Designing a minibinder against a pyridoxamine 5'-phosphate oxidase family protein

Our target is a protein of the pyridoxamine 5'-phosphate oxidase family, from the Micrococcaceae. The site brings together a helix near its N terminus, a glycine-containing loop and the edge of a strand near its C terminus.

Here is the target's sequence: MTTGAEIPRTTTLSPEECWELFRRGSIGRLAVWANEQPEIFPINYRIDGGDFIFRTGHGSKLAAALGQRVALEADGVDKEGVIAWSVVVKGPAYRLDRTPEVLNSVGRLLVPWEAGKKDHFVRIVPESISGRRFRIAAPLAWGGRLDDAMRAGLE

And here is our starting design, a minibinder of 65 residues: SLREKLEALAKKYPNDRKKLKKEVRELLKGYENVQVIVFKHENDTYLLVTVGKKRYFIKVKKEKQ

Here is the predicted structure of the unmutated complex.
């Protein structure tokens, strides 16, 4: 009875942890301002030379965001599904020219056979990075009941 | 040591990201696999330098600016 309650805790990730988490990931959500509203795009990114690189085919919306500051967020959970983390990098986004050097360096990282004609490579220059780690509110009772319901549905 | 030289540069250019990056790259001229980033984290500015497999995280200036 004395230790049954646990208050969720959020901690700030160190700069080292933020960069490590981004380096290990490849999927994120890009937030831009376009058409007088926030827009969010899922992207597959890589880090090259300290910049974040991704491919896009959405010329009009993303073109409006080029040269503007954008935010890229990545997140995940631990193996037990108890602790989550989120990291955000912010900075200006620029179109990369499709030179042989660029295609050799970043094209391999993003693996796009459709990139030849319609896709653009975009570079985010990091100006700030932040991150949080927090406990997910997933009580054992909820997890146990859901697992039982799923097994019952499977017979 | 390289860390000490990087710390000295960070103290010399605490408010000029472009100059700090330029001076760090000049210091590391001739090294391979060099990455130089100046970024904010919370209320602090950091210099991240990668040389080969080593990473140096150096606070550029103290909080409370």
């Amino acid at each position: 009875m004395t230790t049954g309650a646990e208050i969720p805790r959020t901690t700030t990730l160190s700069p080292e942890e933020c960069w490590e988490l981004f380096r290990r990931g490849s999927i994120g959500r890009l937030a831009v301002w376009a058409n007088e509203q926030p827009e969010i795009f899922p992207i597959n990114y890589r880090i090259d030379g300290g910049d974040f690189i991704f491919r896009t085919g959405h010329g009009s919306k993303l073109a409006a965001a080029l040269g503007q500051r954008v935010a890229l967020e990545a997140d995940g959970v631990d193996k037990e599904g108890v602790i989550a983390w989120s990291v955000v990098v912010k900075g200006p986004a620029y179109r990369l020219d499709r030179t042989p050097e660029v295609l050799n360096s970043v094209g391999r990282l993003l693996v796009p056979w459709e990139a030849g004609k319609k896709d653009h490579f975009v570079r985010i220059v990091p100006e700030s990075i932040s991150g949080r780690r927090f406990r997910i509110a997933a009580p054992l009772a909820w997890g146990g009941r859901l697992d039982d319901a799923m097994r019952a549905g499977l017979e | 040591s390289l860390r000490e030289k990087l710390e000295a540069l960070a103290k010399k250019y605490p408010n000029d990201r472009k100059k700090l990056k330029k001076e760090v790259r000049e210091l590391l001229k001739g090294y391979e696999n060099v990455q130089v980033i100046v970024f904010k984290h919370e209320n602090d500015t950091y210099l991240l330098v990668t040389v080969g497999k080593k990473r140096y995280f150096i606070k550029v200036k103290k909080e409370k600016q």

Keep in mind that every structure and outcome here is a model's prediction, and none comes from an experiment.

At the outset, the binder's first strand pairs with the target's backbone at Glu127 and Ile129 and reaches the target's loop at Gly49 and Gly50. Side chains from the binder's sheet cover Pro15 and Trp19 on the target's helix. In each round we compare a variant with the best design so far, which we call the reference.

Round 1. We begin with His41 to Asn, in the binder's first strand. The histidine hydrogen-bonds to the backbone of the target's Leu13 and rests against Ser14, Pro15 and Ile129. With this substitution, the predicted association seems to deteriorate sharply, so we keep the starting design. The model cannot place the variant reliably. Asparagine can make hydrogen bonds too, but it probably lacks the reach and packing surface of the ring.

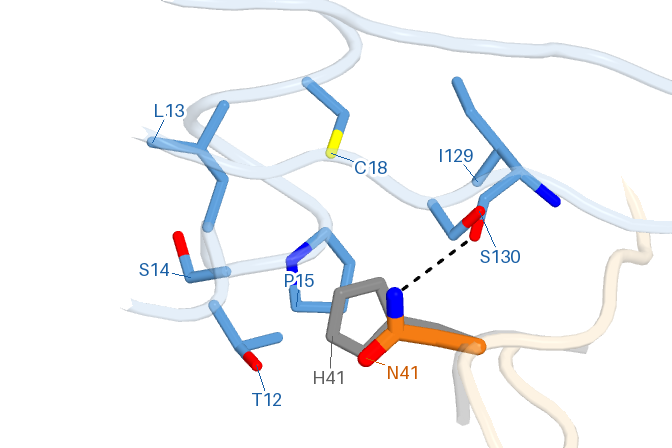
His41 to Asn, with the old side chain in gray, the new one in orange, and target residues including Leu13, Ser14, Pro15 and Ile129 in blue. The close-ups each come from a single predicted structure, whose polar contacts are dashed; a bond that most other predictions lack is treated as absent in the text.

Round 2. Next come four substitutions across the binder's sheet: Lys40 to Ile, Leu48 to Phe, Arg55 to Gln and Phe57 to Tyr. Lys40 pairs through its backbone with the target's Glu127 and Ile129. On the target's helix, Leu48 touches Trp19, Arg55 touches Arg23, and Phe57 covers Pro15, Glu16 and Trp19. Introducing the set greatly decreases predicted affinity, and we drop it. No dependable bound structure emerges, and we cannot assign the loss to any one change.

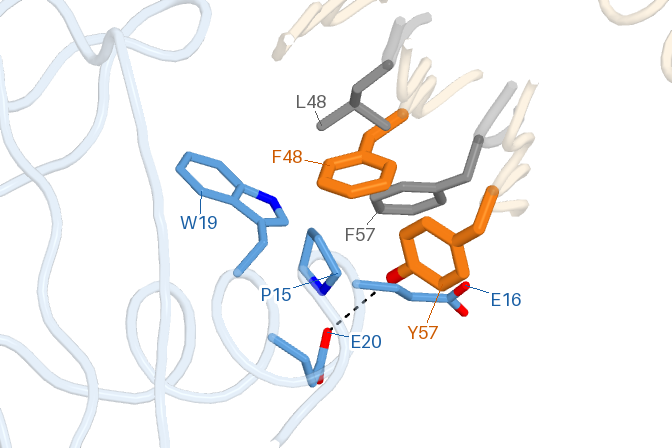
Phe57 to Tyr and Leu48 to Phe, beside the target's Pro15, Glu16, Trp19 and Glu20.

Round 3. Now take Lys53 to Glu, in a binder loop that has no lasting contact with the target. Given this charge reversal, the model would expect essentially unaltered binding, and the reference stays. The glutamate finds no partner either, which presumably explains the indifference.

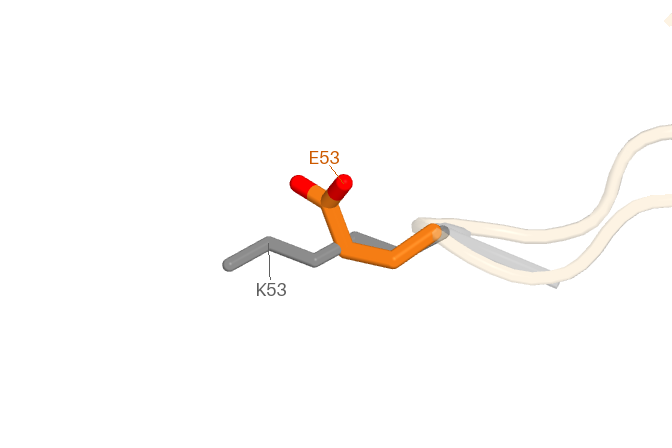
Lys53 to Glu, with no target residue near enough to draw.

Round 4. Here we combine Arg17 to Ile, Phe39 to Gln, Lys40 to Arg and Arg55 to Tyr. Arg17, in the binder's second helix, hydrogen-bonds to the backbone of the target's Glu127. Phe39, in the first strand, sits against the target's Pro15, Trp19 and Ile129, while Lys40 pairs with the target's strand and Arg55 meets its Arg23. The computed result is much weaker binding, so none of these is kept. The binder's placement becomes uncertain. Putting a polar amide on a hydrophobic patch could be costly, but this round does not isolate that change.

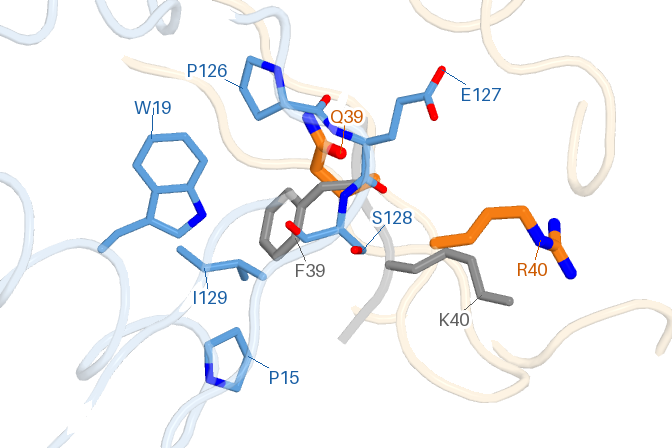
Phe39 to Gln and Lys40 to Arg, overlaid on the reference pose near the target's Pro15, Trp19, Glu127 and Ile129.

Round 5. Consider Phe39 to Tyr, which adds a hydroxyl to the binder ring lying against the target's Pro15, Trp19 and Ile129. With tyrosine, the modelled association seems to deteriorate, and we retain phenylalanine. The new ring touches the same residues, so the contacts alone do not explain the loss. Perhaps the hydroxyl is awkward to accommodate among nonpolar neighbours.

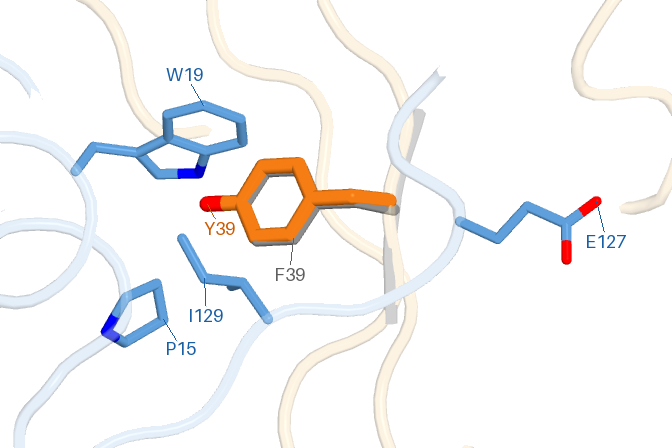
Phe39 to Tyr, among the target's Pro15, Trp19, Glu127 and Ile129.

Round 6. We move to the binder's first helix for Lys5 to Arg. The lysine makes no persistent contact with the target. Introducing arginine leaves predicted affinity about the same, and we do not adopt it. It keeps the positive charge and likewise stays out of the interface, so the target probably sees little difference.

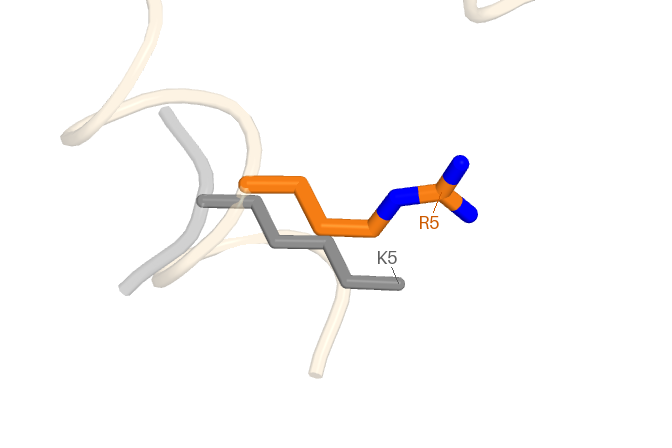
Lys5 to Arg, with no target residue within drawing range.

Round 7. We try Phe57 to Tyr by itself, in the binder's third strand, where the ring covers the target's Pro15, Glu16 and Trp19. Given this substitution, the model would expect improved binding, and the variant becomes our reference. The tyrosine lies against the target's Glu16 and Trp19 and adds a hydrogen bond to Arg23, the likely source of the gain. Notice that this is the same chemical change as in round 5, but here the hydroxyl has a partner.

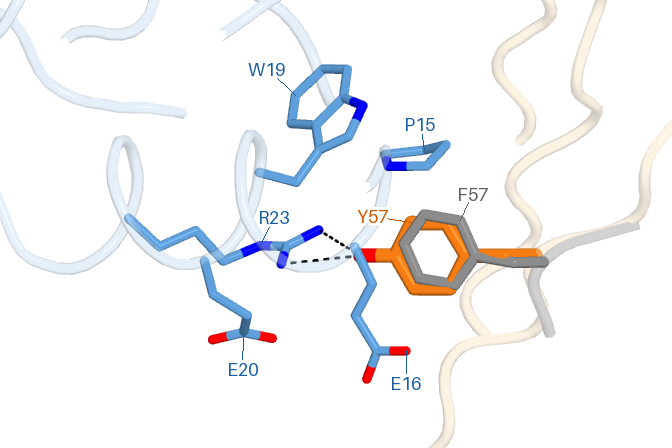
Phe57 to Tyr, facing the target's Pro15, Glu16, Trp19, Glu20 and Arg23.

Round 8. At the same position we make Tyr57 to Lys, replacing the ring that contacts the target's Glu16 and Trp19 and bonds to Arg23. Binding is computed to be far weaker, so tyrosine stays. The model settles on no convincing complex. Lysine might seem suited to the nearby target glutamates, but it offers Trp19 no aromatic face and may be repelled by Arg23.

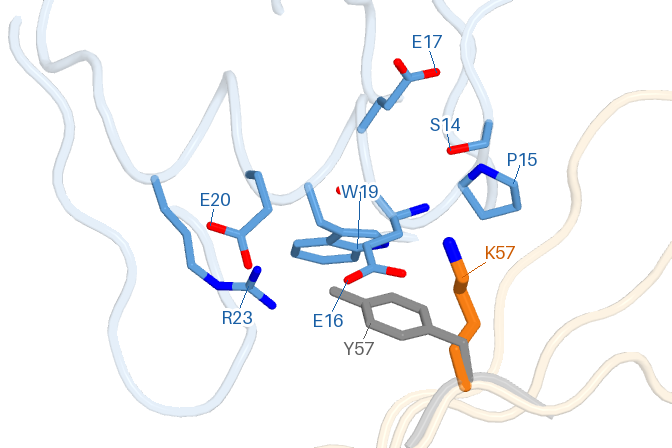
Tyr57 to Lys, superimposed on the reference pose beside the target's Glu16, Trp19, Glu20 and Arg23.

Round 9. Back on the binder's first strand, we have Gln35 to Leu. The glutamine leans on the target's Gly49. With leucine, the predicted association seems to hold, and the reference is unchanged. Leucine touches the same glycine, suggesting that the amide contributes little and that extra hydrophobicity earns nothing here.

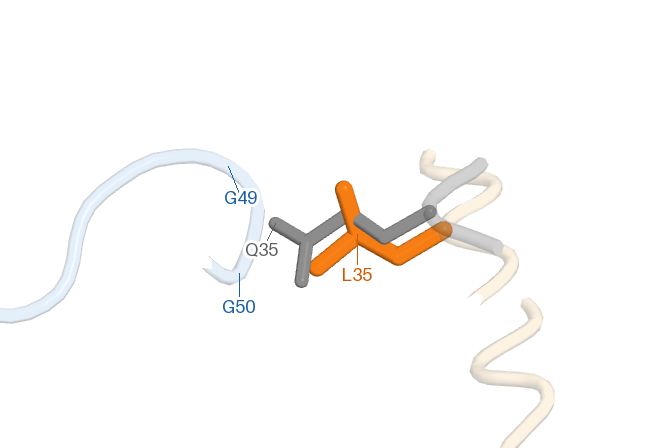
Gln35 to Leu, next to the target's Gly49 and Gly50.

Round 10. Further along that strand comes Ile37 to Ala, shortening a side chain that touches the target's Trp19 and Gly50. Introducing alanine increases predicted affinity, and we carry it forward alongside Tyr57. Alanine still touches Trp19, though no longer Gly50. Elsewhere, the binder's Arg25 and the backbone of its Val36 both gain hydrogen bonds to the backbone of the target's Gly49. A reasonable inference is that removing bulk lets the binder settle closer to this loop.

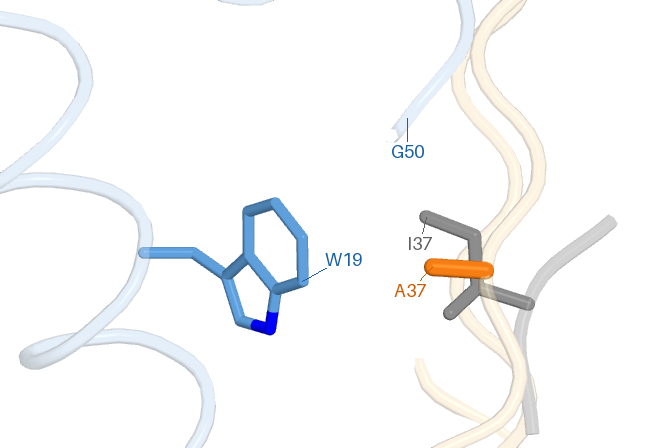
Ile37 to Ala, beside the target's Trp19 and Gly50.

Round 11. Now look at Lys40 to Gln. This binder lysine rests on the target's Ser128 and makes backbone hydrogen bonds with Glu127 and Ile129. Given glutamine, the model would expect much the same binding, so we keep lysine. All those contacts survive, probably because strand pairing uses main-chain atoms that both residues share.

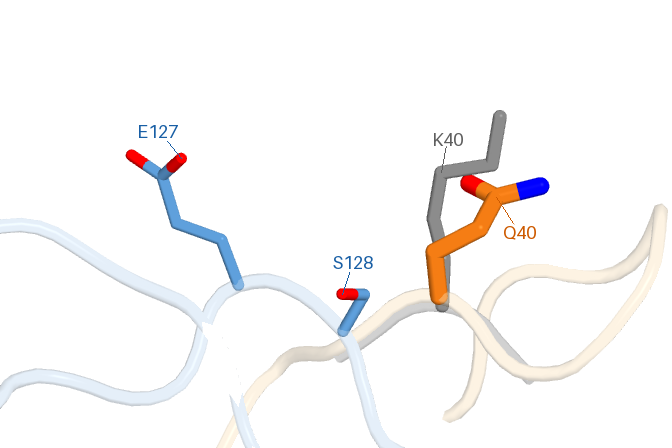
Lys40 to Gln, alongside the target's Glu127 and Ser128.

Round 12. In the binder loop just after this strand, we make Glu42 to Lys. The glutamate only grazes the target's Thr12. Computed binding is essentially unaltered, and the reference stands. Lysine brushes Thr12 just as lightly, so charge seems to matter little at this position in this design.

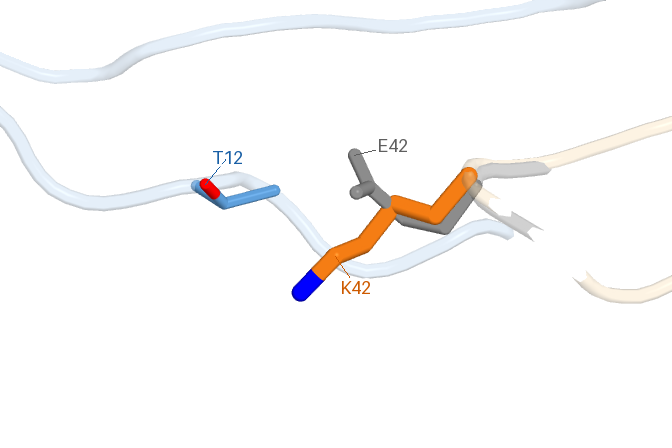
Glu42 to Lys, near the target's Thr12.

Round 13. This round combines Gln35 to Glu, Lys53 to Glu, Tyr57 to Phe and Lys62 to Glu. The binder's Gln35 touches the target's Gly49, and its Tyr57 currently covers Pro15, Glu16 and Trp19 while bonding to Arg23. Both lysines sit in loops without stable target contacts. With these substitutions, the modelled association seems to improve, and all four enter the reference. Glu35 forms a salt bridge with the target's Arg23, hydrogen-bonds to Trp19 and lies against Gly49 and Gly50. Phe57 keeps the ring contacts but gives up the hydrogen bond. Elsewhere in the binder, Phe39 gains contact with the target's Glu127 and Ser128, Arg55 reaches Trp19, and His41 leaves Ile129. Glu35 is a plausible contributor, taking over as the partner of Arg23, but the gain belongs to the whole set.

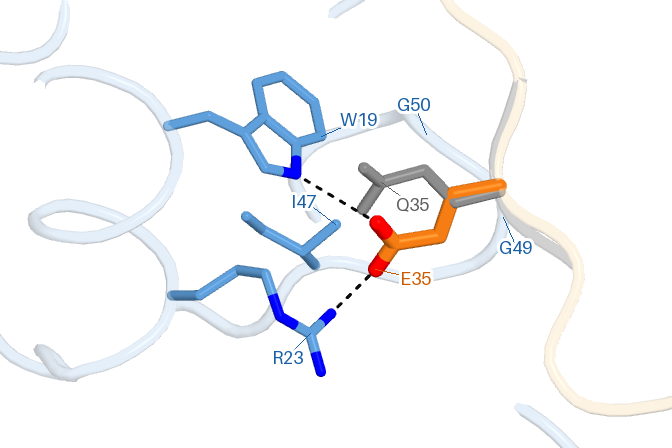
Gln35 to Glu, among the target's Trp19, Arg23, Ile47, Gly49 and Gly50.

Round 14. We turn to Phe39 to Trp. The binder's phenylalanine now nestles among the target's Pro15, Trp19 and the stretch from Pro126 to Ile129. Introducing tryptophan decreases predicted affinity, and we set it aside. The larger ring loses the target's Trp19 while keeping its other neighbours, and the binder's His41 regains Ile129. Taken with round 5, this suggests a pocket that fits phenylalanine better than larger, more polar rings.

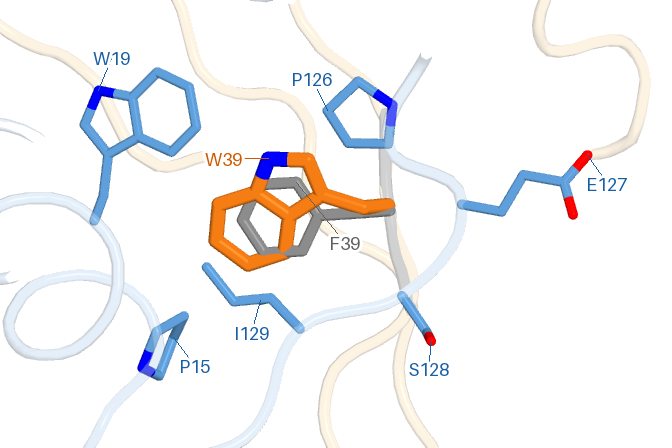
Phe39 to Trp, with the target's Pro15, Trp19 and Pro126 through Ile129.

Round 15. Next is Glu35 to Arg, at the binder residue that bonds to the target's Arg23 and Trp19 and touches Gly49 and Gly50. Given arginine, the model would expect greatly diminished binding, so glutamate remains. Arginine finds a salt bridge with the target's Asp48, but of the former partners it keeps only Gly49. The binder also loses the backbone bond from Val36 to Gly49, and the contacts of Phe39 with Ser128 and Arg55 with Trp19. A long, positive side chain near the target's Arg23 probably unsettles the interface more than the new bridge can repay.

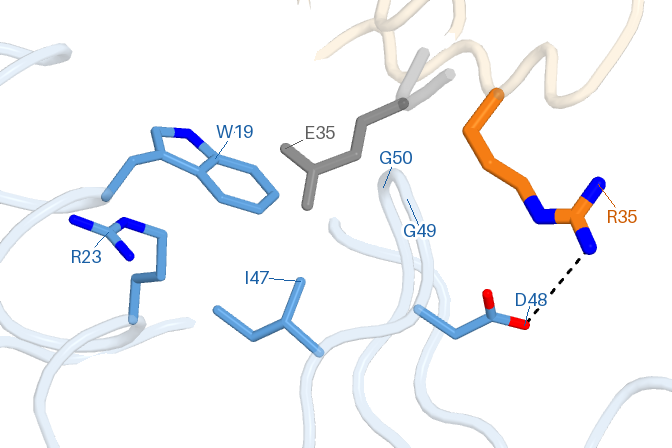
Glu35 to Arg, near the target's Trp19, Arg23, Asp48, Gly49 and Gly50.

Round 16. We revisit Lys40 to Gln on the current reference, where the lysine still pairs with the target's Glu127 and Ile129 and touches Ser128. The calculation again gives about the same binding, and lysine stays. Glutamine preserves those contacts, supporting the idea that the backbone does the work here.

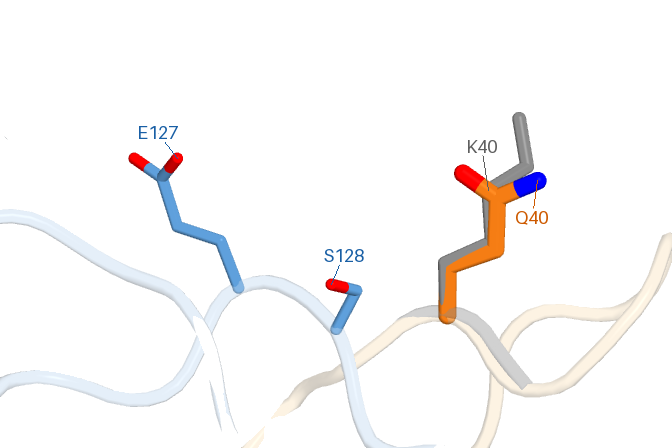
Lys40 to Gln, shown with the target's Glu127 and Ser128.

Round 17. Here we make Arg25 to Glu, Phe39 to Ala, Tyr46 to Ala and Arg55 to His. Arg25, in the binder's second helix, bonds to the backbone of the target's Gly49, and Phe39 fills its pocket. Tyr46, in the second strand, rests on the target's Pro15, while Arg55 contacts the target's Trp19 and Arg23 and forms a salt bridge with Glu20. With this set, the predicted association seems to deteriorate severely, and we keep the reference. There is no trustworthy arrangement to inspect. Stripping away aromatic packing along with polar links is a likely cause, though we cannot separate the effects.

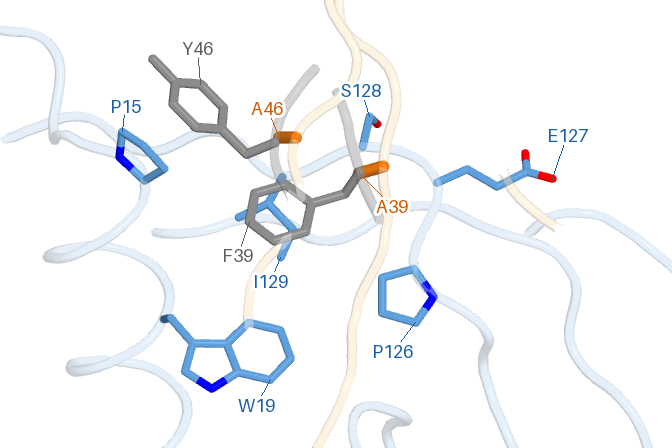
Phe39 to Ala and Tyr46 to Ala, laid over the reference pose by the target's Pro15, Trp19 and Pro126 through Ile129.

Our best design, then, comes from round 13, and it is predicted to bind far better than the start. It carries Gln35 to Glu, Ile37 to Ala, Lys53 to Glu and Lys62 to Glu, with position 57 back at phenylalanine.

Here is its sequence: SLREKLEALAKKYPNDRKKLKKEVRELLKGYENVEVAVFKHENDTYLLVTVGEKRYFIKVKEEKQ

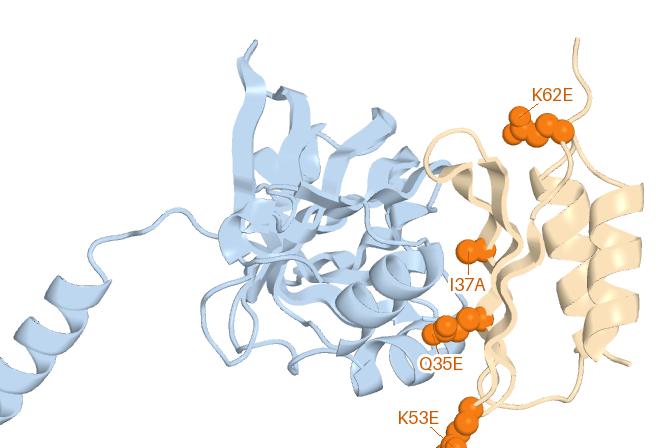
The whole final complex, with the target in pale blue, the binder in pale orange and the side chains that differ from the start as orange spheres.

So what does this target want from a binder? The predictions favor a strand secured through its backbone at both ends, with the binder's Val36 bonded to the target's Gly49 and its residue 40 to Glu127 and Ile129. Along that strand, they favor a small side chain at 37, phenylalanine at 39 and histidine at 41. The binder's Tyr46, Leu48 and Arg55, never varied alone, help cover the target's Pro15 and Trp19, together with an aromatic ring at 57. The predictions also appear to reward a polar partner for the target's Arg23, supplied by tyrosine at 57 or, in the best design, glutamate at 35.

The model tolerates glutamine at binder position 40, arginine at 5 and reversed charges at 42 and 53, in the designs where we try them. What it steers us away from is arginine at 35 or lysine at 57, both near the target's Arg23, along with asparagine at 41 and a larger or more polar ring at 39.